Mutating a minibinder against a GIY-YIG domain protein

The target is a GIY-YIG domain-containing protein from Alphaproteobacteria, possibly just one domain of it.

Target sequence: MLVFSRQPRGRNRSNLDLSQLQRRGQNFVYIIGSNDGGIWRSYVGWTIDLEARLDAHNTGKGAKSTRGRHWQLLYAEKHPTRGEAMSREWHLKRDRIFRKAVLPT

Its site centers on a strand running from Gln72 to His79, flanked by helices that carry Leu50, Glu51, Leu54, Glu84, Arg88 and Phe98. All mutations are made in an 84-residue minibinder.

Starting binder: QKKIKIYIYILRNSDGKPSYFFYFEYKDGGKEYIFYFPYPNKHDLDFLRERFLRAYKSLEKRIKELEKKEEENKDRPAKKKKQQ

Predicted complex (target, then binder):
């Protein structure tokens, strides 16, 4: 379950509407990380539901390569279309410099 | 015309621990992108400053890439696809 802190309330528009974050049709590309013994491993994916996907990775129901580890979100992008998100995922998977840059120090 | 909004966003992980992000909302021509960059939850201002500058520089690079794609779409010649 996704829980977030309040954002600025300068307008009548609420911070992030939880229903919008969990709505179908959202297009996220993301990087999650796992620290085991001080060594980071990362995984790049895309999803229409970031909260559900993170939970799947952490309960052994995600990708085969993510089983048995605890994962945290390190980076994400929300795109207006599925095609843009999937294209970005393909490039991001191969961007070793960026994936290293988002790891905690 | 182009607008960037910046927030601190907190995500509670399934193990109960919080994760913090620089949250950048970028809008251009009706398209909305949101970027979640790592934000340290440490009290060290030098560390926070370094991470923000790193995130902002990465954001600028991503925005330039998106602007370049949008400019290429506007310069596209008449499409051949209408022939199917």
């Amino acid at each position: 379950m996704l829980v977030f802190s309040r954002q600025p309330r300068g307008r009548n528009r609420s911070n992030l509407d939880l229903s919008q974050l969990q709505r179908r049709g959202q297009n996220f590309v993301y990087i999650i990380g796992s620290n085991d013994g001080g060594i980071w491993r990362s995984y790049v994916g895309w999803t229409i539901d970031l909260e559900a996907r993170l939970d799947a990775h952490n309960t052994g129901k995600g990708a085969k390569s993510t089983r048995g580890r605890h994962w945290q979100l390190l980076y994400a992008e929300k795109h207006p279309t599925r095609g843009e998100a999937m294209s970005r995922e393909w490039h991001l998977k191969r961007d070793r410099i960026f994936r290293k840059a988002v790891l905690p120090t | 015309q182009k607008k960037i909004k910046i927030y601190i966003y907190i995500l509670r992980n399934s193990d109960g621990k919080p994760s913090y992000f620089f949250y950048f909302e970028y809008k251009d021509g009706g398209k909305e992108y949101i970027f979640y960059f790592p934000y340290p939850n440490k009290h060290d201002l030098d560390f926070l400053r370094e991470r923000f500058l790193r995130a902002y520089k990465s954001l600028e690079k991503r925005i330039k890439e998106l602007e370049k794609k949008e400019e290429e779409n506007k310069d596209r010649p008449a499409k051949k696809k209408k022939q199917q």

The structures and outcomes here all come from computation, and none is measured by experiment.

What do I10E and F37Y do, given that binder Ile10 in the first strand touches target Ser5, and binder Phe37 in the third touches target Tyr75 and Phe98? Predicted affinity is about unchanged, so the starting design stays. Glu10 finds no lasting partner and Tyr37 keeps only Tyr75, which suggests that the lost contacts matter little at this stage.

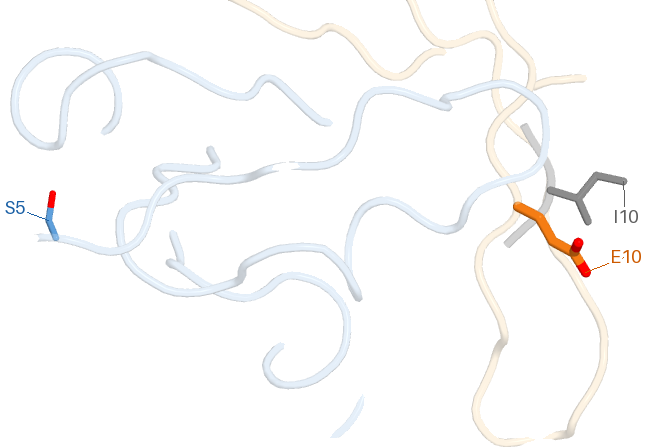
I10E near target Ser5, with the old side chain gray, the new one orange and the target blue. Only one of the repeated predictions is pictured each time, with dashes for its possible hydrogen bonds; the text counts only contacts that most of the models share.

How about K3T, at a first-strand position with no stable contact, plus S58H, where the binder's helix grazes target Phe98? This variant is superior by the score and becomes the best design so far. Thr3 stays free and His58 still only grazes Phe98. The binder resettles and its Glu32 forms a salt bridge with target Lys78, which may help, but neither mutation can be credited alone.

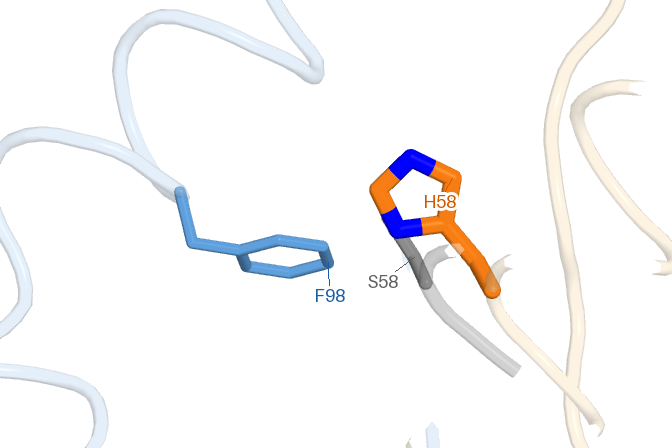
S58H beside target Phe98.

What comes of L11F and P38E, where first-strand Leu11 rests against target Glu51 and Leu73, and third-strand Pro38 against target Leu74? Predicted affinity is far lower. Phe11 now meets target Arg13 and Asp17. Glu38 keeps Leu74 and forms a salt bridge with Arg13, but lies near the like-charged Asp17. The new charge may encourage a poorer placement.

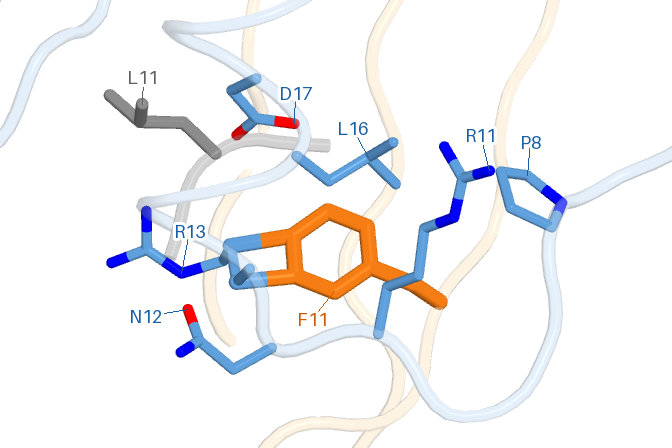
L11F near target Arg13 and Asp17, with the old binder laid onto the new pose.

What if L11F, again replacing the leucine on target Glu51 and Leu73, comes with A55V, at a helix position without a steady partner? The variant is far inferior by the score. Val55 gains nothing, and Phe11 ends up on target Leu16 as the binder moves. Leaving the Leu73 patch may be the cost.

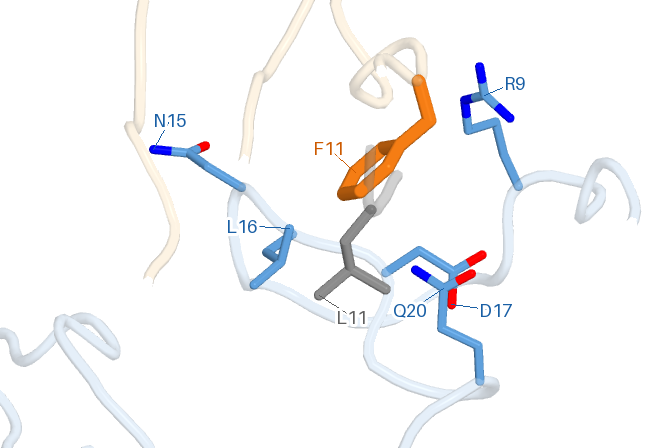
L11F near target Leu16, with the old binder overlaid on the new pose.

How do Y9H and I34L fare, when binder Tyr9 hydrogen-bonds to target Glu51, and binder Ile34 both touches target Lys78 and pairs with its backbone? Predicted affinity is much lower. Leu34 keeps both interactions, but the shorter His9 holds nothing. Binder Leu11 also leaves target Leu73 and binder Tyr36 leaves target Phe28, so the damage probably extends beyond one hydrogen bond.

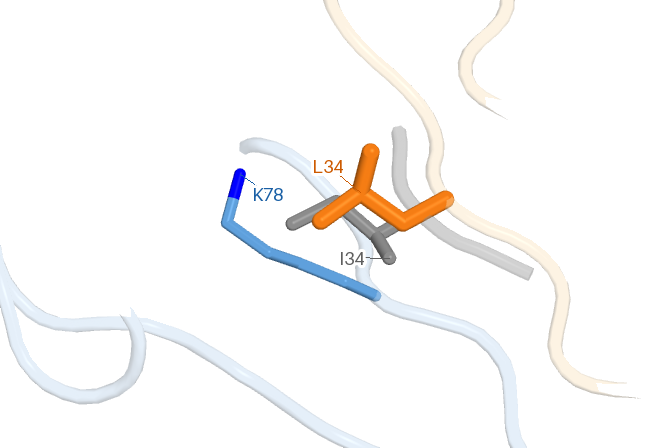
I34L beside target Lys78.

What about F21I and Y33G, where second-strand Phe21 lies on target Leu73, and third-strand Tyr33 lies against target His79, Pro80 and Glu84, hydrogen-bonding to the last? By the score, this variant is far inferior. No reliable bound arrangement emerges, so new contacts cannot be read. Removing both rings probably strips away packing surface, and glycine may also loosen the strand.

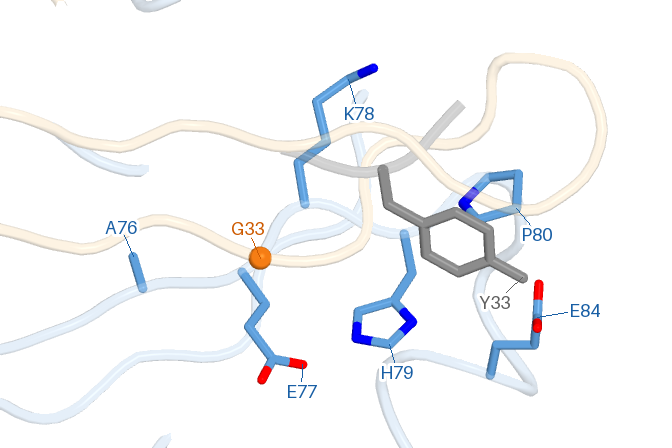
Y33G near target His79, Pro80 and Glu84, with the variant laid onto the earlier design's pose.

What follows from L11R and D15E, replacing the leucine on target Glu51 and Leu73 and a loop aspartate that brushes target His70? Predicted affinity is far lower. Arg11 meets target Gln7 instead of pairing with Glu51, Glu15 has no stable partner, and binder Phe21 loses Leu73. A charged side chain probably suits this largely nonpolar patch poorly.

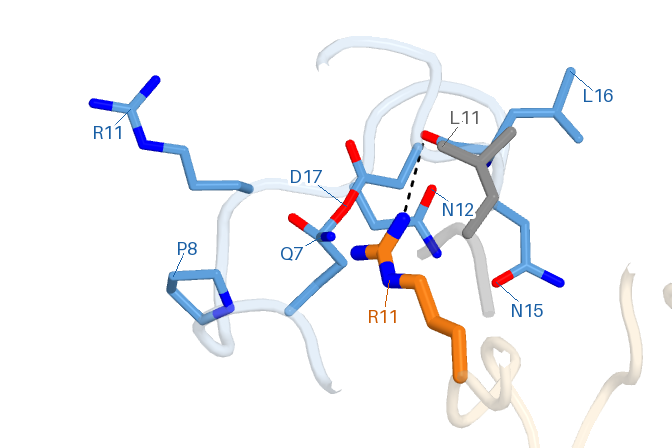
L11R near target Gln7, with the old binder placed on the new pose.

What is the effect of S14N and Y36T, where binder Ser14 hydrogen-bonds from a loop to target His70, and third-strand Tyr36 covers target Phe28, Leu50 and Ala76? The result is greatly inferior by the score. Asn14 loses the hydrogen bond. Thr36 preserves backbone pairing with Ala76 but none of the ring's packing, suggesting that strand pairing alone is not enough, though the loop change may share the blame.

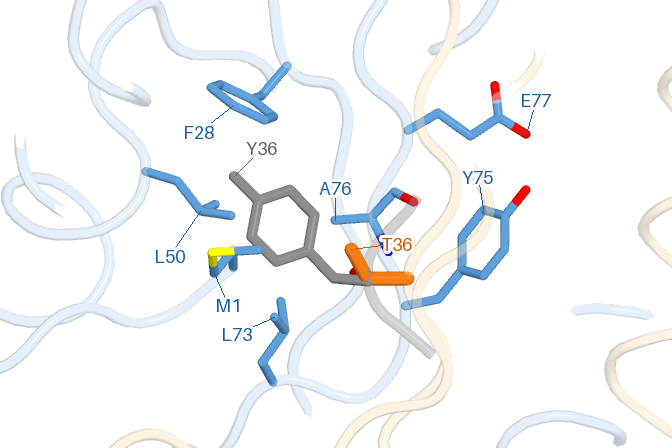
Y36T among target Phe28, Leu50 and Ala76.

How does L11F, at the leucine touching target Glu51 and Leu73, combine with Y56W, at a helix position without lasting target contact? Predicted affinity is higher, and this becomes the best design so far. Phe11 keeps both partners and adds target Leu50 and Leu54, plausibly filling the hydrophobic patch more fully. Binder Phe37 regains target Phe98, while the salt bridge from binder Glu32 disappears. Trp56 has no steady target contact, but since Phe11 lands elsewhere in its earlier pairings, the accompanying mutation may matter.

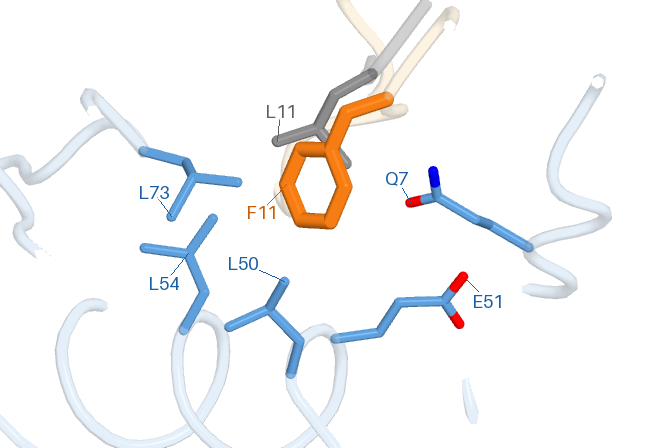
L11F among target Leu50, Glu51, Leu54 and Leu73.

What happens with I10E and Y36F, when binder Ile10 skims target Val3 and Gln7, and binder Tyr36 sits on target Phe28 and Ala76? The variant is about level by the score and is not kept. Glu10 has no stable partner, while Phe36 retains the packing and the backbone bond to Ala76. The ring seems to matter more than its hydroxyl.

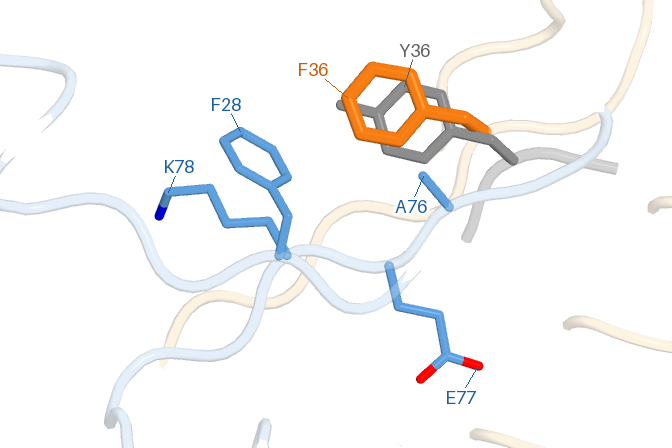
Y36F beside target Phe28 and Ala76.

And I6V with Y7F in the first strand, where Ile6 has no regular partner and Tyr7 leans on target Val3? Predicted affinity is lower. Neither new residue holds the target, and binder Phe11 slips off target Leu50 and Glu51. Even conservative changes may alter how this strand presents Phe11.

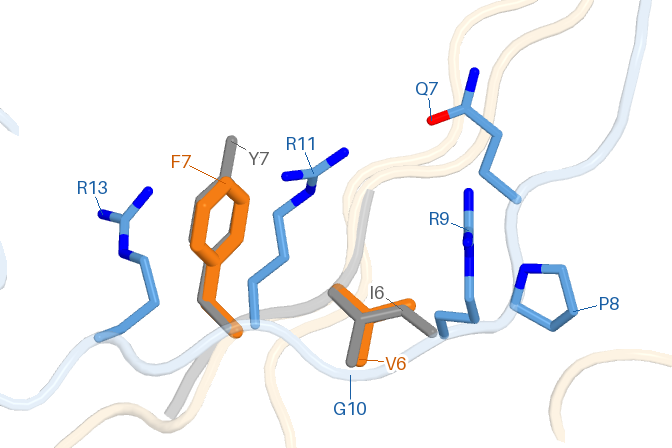
I6V and Y7F near target Gln7, Pro8 and Arg9, with the old binder laid onto the new pose.

Where do P38E and L59I lead, changing the proline on target Leu74 and a helix leucine with no steady contact? The design is far inferior by the score. Glu38 touches target Leu73 and Leu74, bonds to the latter's backbone and again forms a salt bridge with target Arg13. Binder Phe11, however, leaves target Leu50, Glu51 and Leu54, and the polar gains apparently cannot repay that loss.

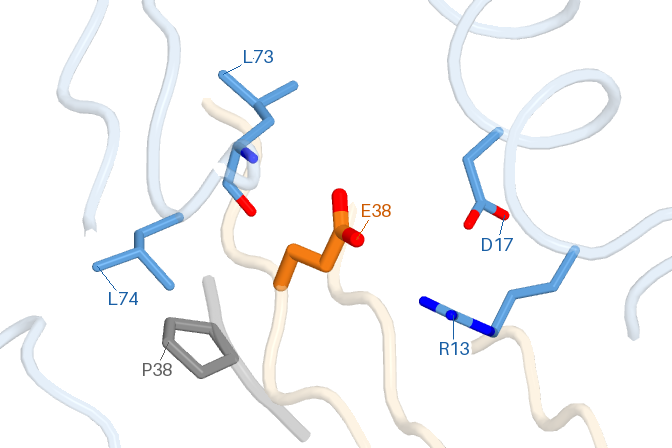
P38E near target Arg13, Leu73 and Leu74, with the old binder overlaid on the new pose.

What do K5L and Y9D bring to the first strand, where Lys5 lacks a stable contact and Tyr9 now rests on target Val3? Predicted affinity is much lower. Leu5 picks up Val3, but Asp9 engages nothing. Together with Y9H, this hints that position 9 prefers a large aromatic side chain, although neither change is tested alone.

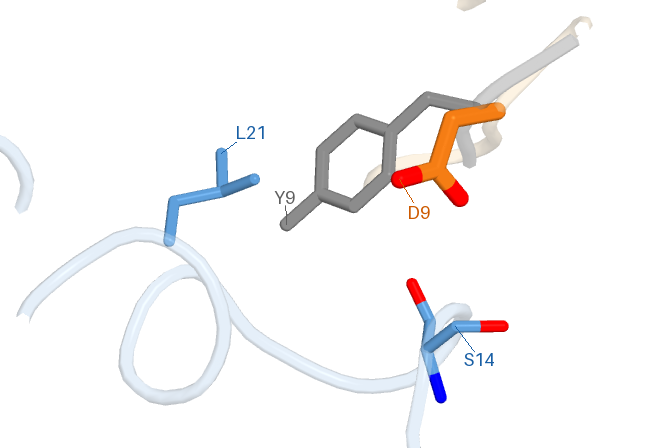
Y9D near target Ser14 and Leu21, with the old binder placed on the new pose.

What about I34L, at the residue paired with target Lys78, plus R62I, replacing a helix arginine that forms a salt bridge with target Glu77 and touches the like-charged target Arg88? This variant is far inferior by the score. Leu34 keeps its contacts, but Ile62 only brushes target Tyr75, Glu77 and Arg88, and binder Phe11 loses the target helix. Losing the salt bridge may outweigh any relief from repulsion, though I34L could also contribute.

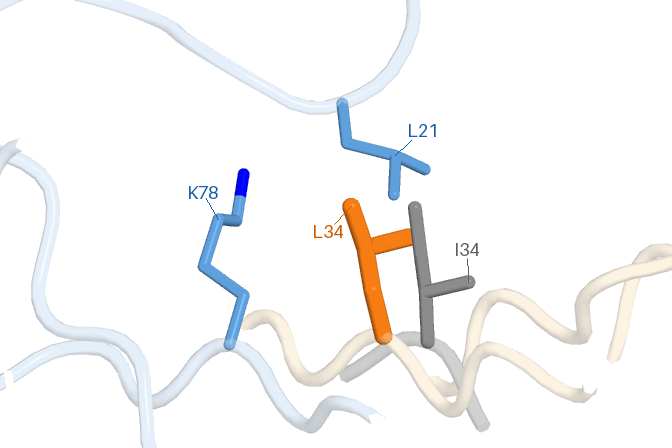
I34L with target Lys78 and Leu21.

How do Y7F and F11I compare, when binder Tyr7 touches target Val3 and binder Phe11 spans target Leu50, Glu51, Leu54 and Leu73? Predicted affinity is far lower. The binder stays in place, but Phe7 loses Val3 and Ile11 just reaches Leu73. The smaller, branched isoleucine probably cannot fill the patch.

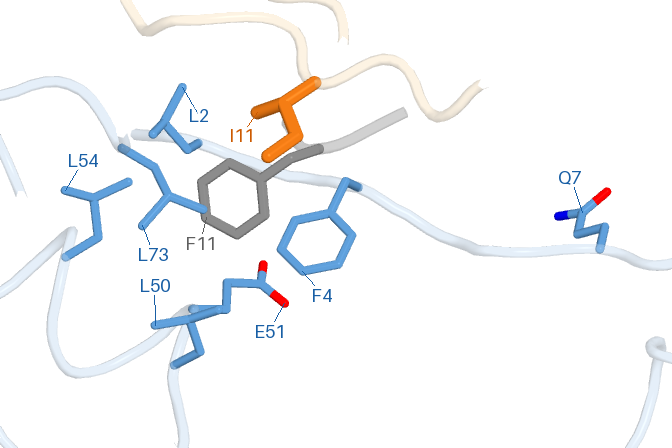
F11I among target Leu50, Glu51, Leu54 and Leu73.

What results from I8P, at a first-strand position with no lasting contact, and H58R, at the histidine lying on target Phe98? The variant is inferior by the score. Pro8 has no partner, Arg58 only skims target Phe98 and Ala101, and binder Phe11 loses target Leu50, although binder Asn13 gains contacts nearby. Proline lacks a backbone hydrogen-bond donor and may disturb the sheet, while arginine may cover Phe98 less well than a ring.

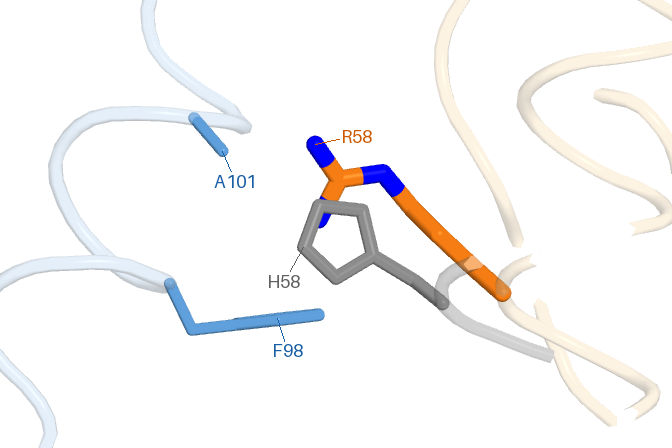
H58R beside target Phe98 and Ala101.

What do R12I and R54K do, when first-strand Arg12 has no steady partner and the binder helix's Arg54 hydrogen-bonds to the backbone of target Ala101? Predicted affinity is much lower. Ile12 grazes target Gln7, and Lys54 loses the bond. The binder gains contacts with target Leu21 and Arg24 while its Phe11 leaves the target helix, which appears to be a poor exchange.

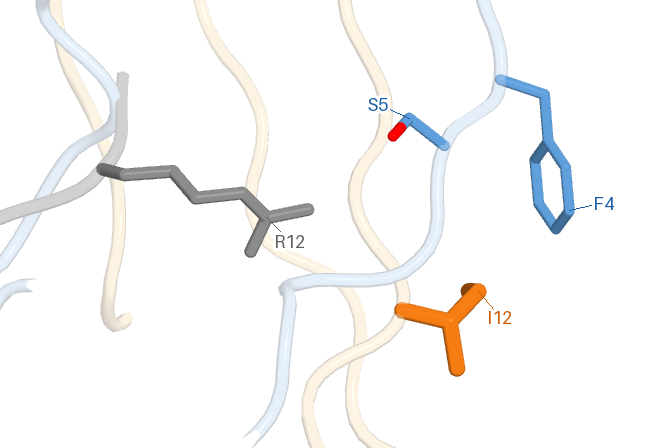
R12I near target Phe4 and Ser5, with the old binder laid onto the new pose.

The best design overall carries K3T, S58H, L11F and Y56W. It is far superior to the start by the score, and its interface is predicted with confidence.

Final binder: QKTIKIYIYIFRNSDGKPSYFFYFEYKDGGKEYIFYFPYPNKHDLDFLRERFLRAWKHLEKRIKELEKKEEENKDRPAKKKKQQ

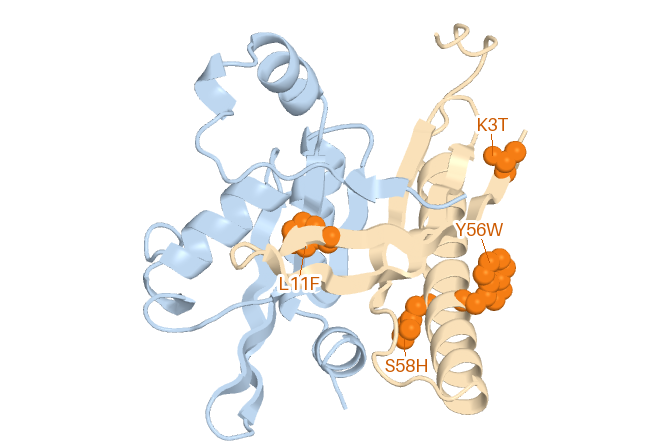
The final complex, with the target pale blue, the binder pale orange and the side chains that differ from the start as orange spheres.

What does this target want from a binder? The predictions favor a strand whose positions 34 and 36 pair with the backbone of target Lys78 and Ala76. Along it, they favor binder Tyr33 against target His79, Pro80 and Glu84, either tyrosine or phenylalanine at 36 over target Phe28, an aromatic ring at 37 on target Tyr75, and Pro38 on target Leu74.

Beside that strand, they favor binder Phe11, provided it settles among target Leu50, Leu54 and Leu73, supported by binder Phe21 on Leu73 and by tyrosines at 7 and 9 on target Val3. From the binder's helix, the preferred contacts are Arg54 to the backbone of target Ala101, His58 on target Phe98 and Arg62 to target Glu77.

Because the mutations come in pairs, individual blame is uncertain. Still, the predictions argue against stripping the rings at binder positions 21, 33 and 36, replacing Tyr9 or Arg62, and placing arginine or isoleucine at 11, proline at 8, leucine at 34 or glutamate at 38. They also disfavor new salt bridges that come at the cost of moving Phe11 off its hydrophobic patch.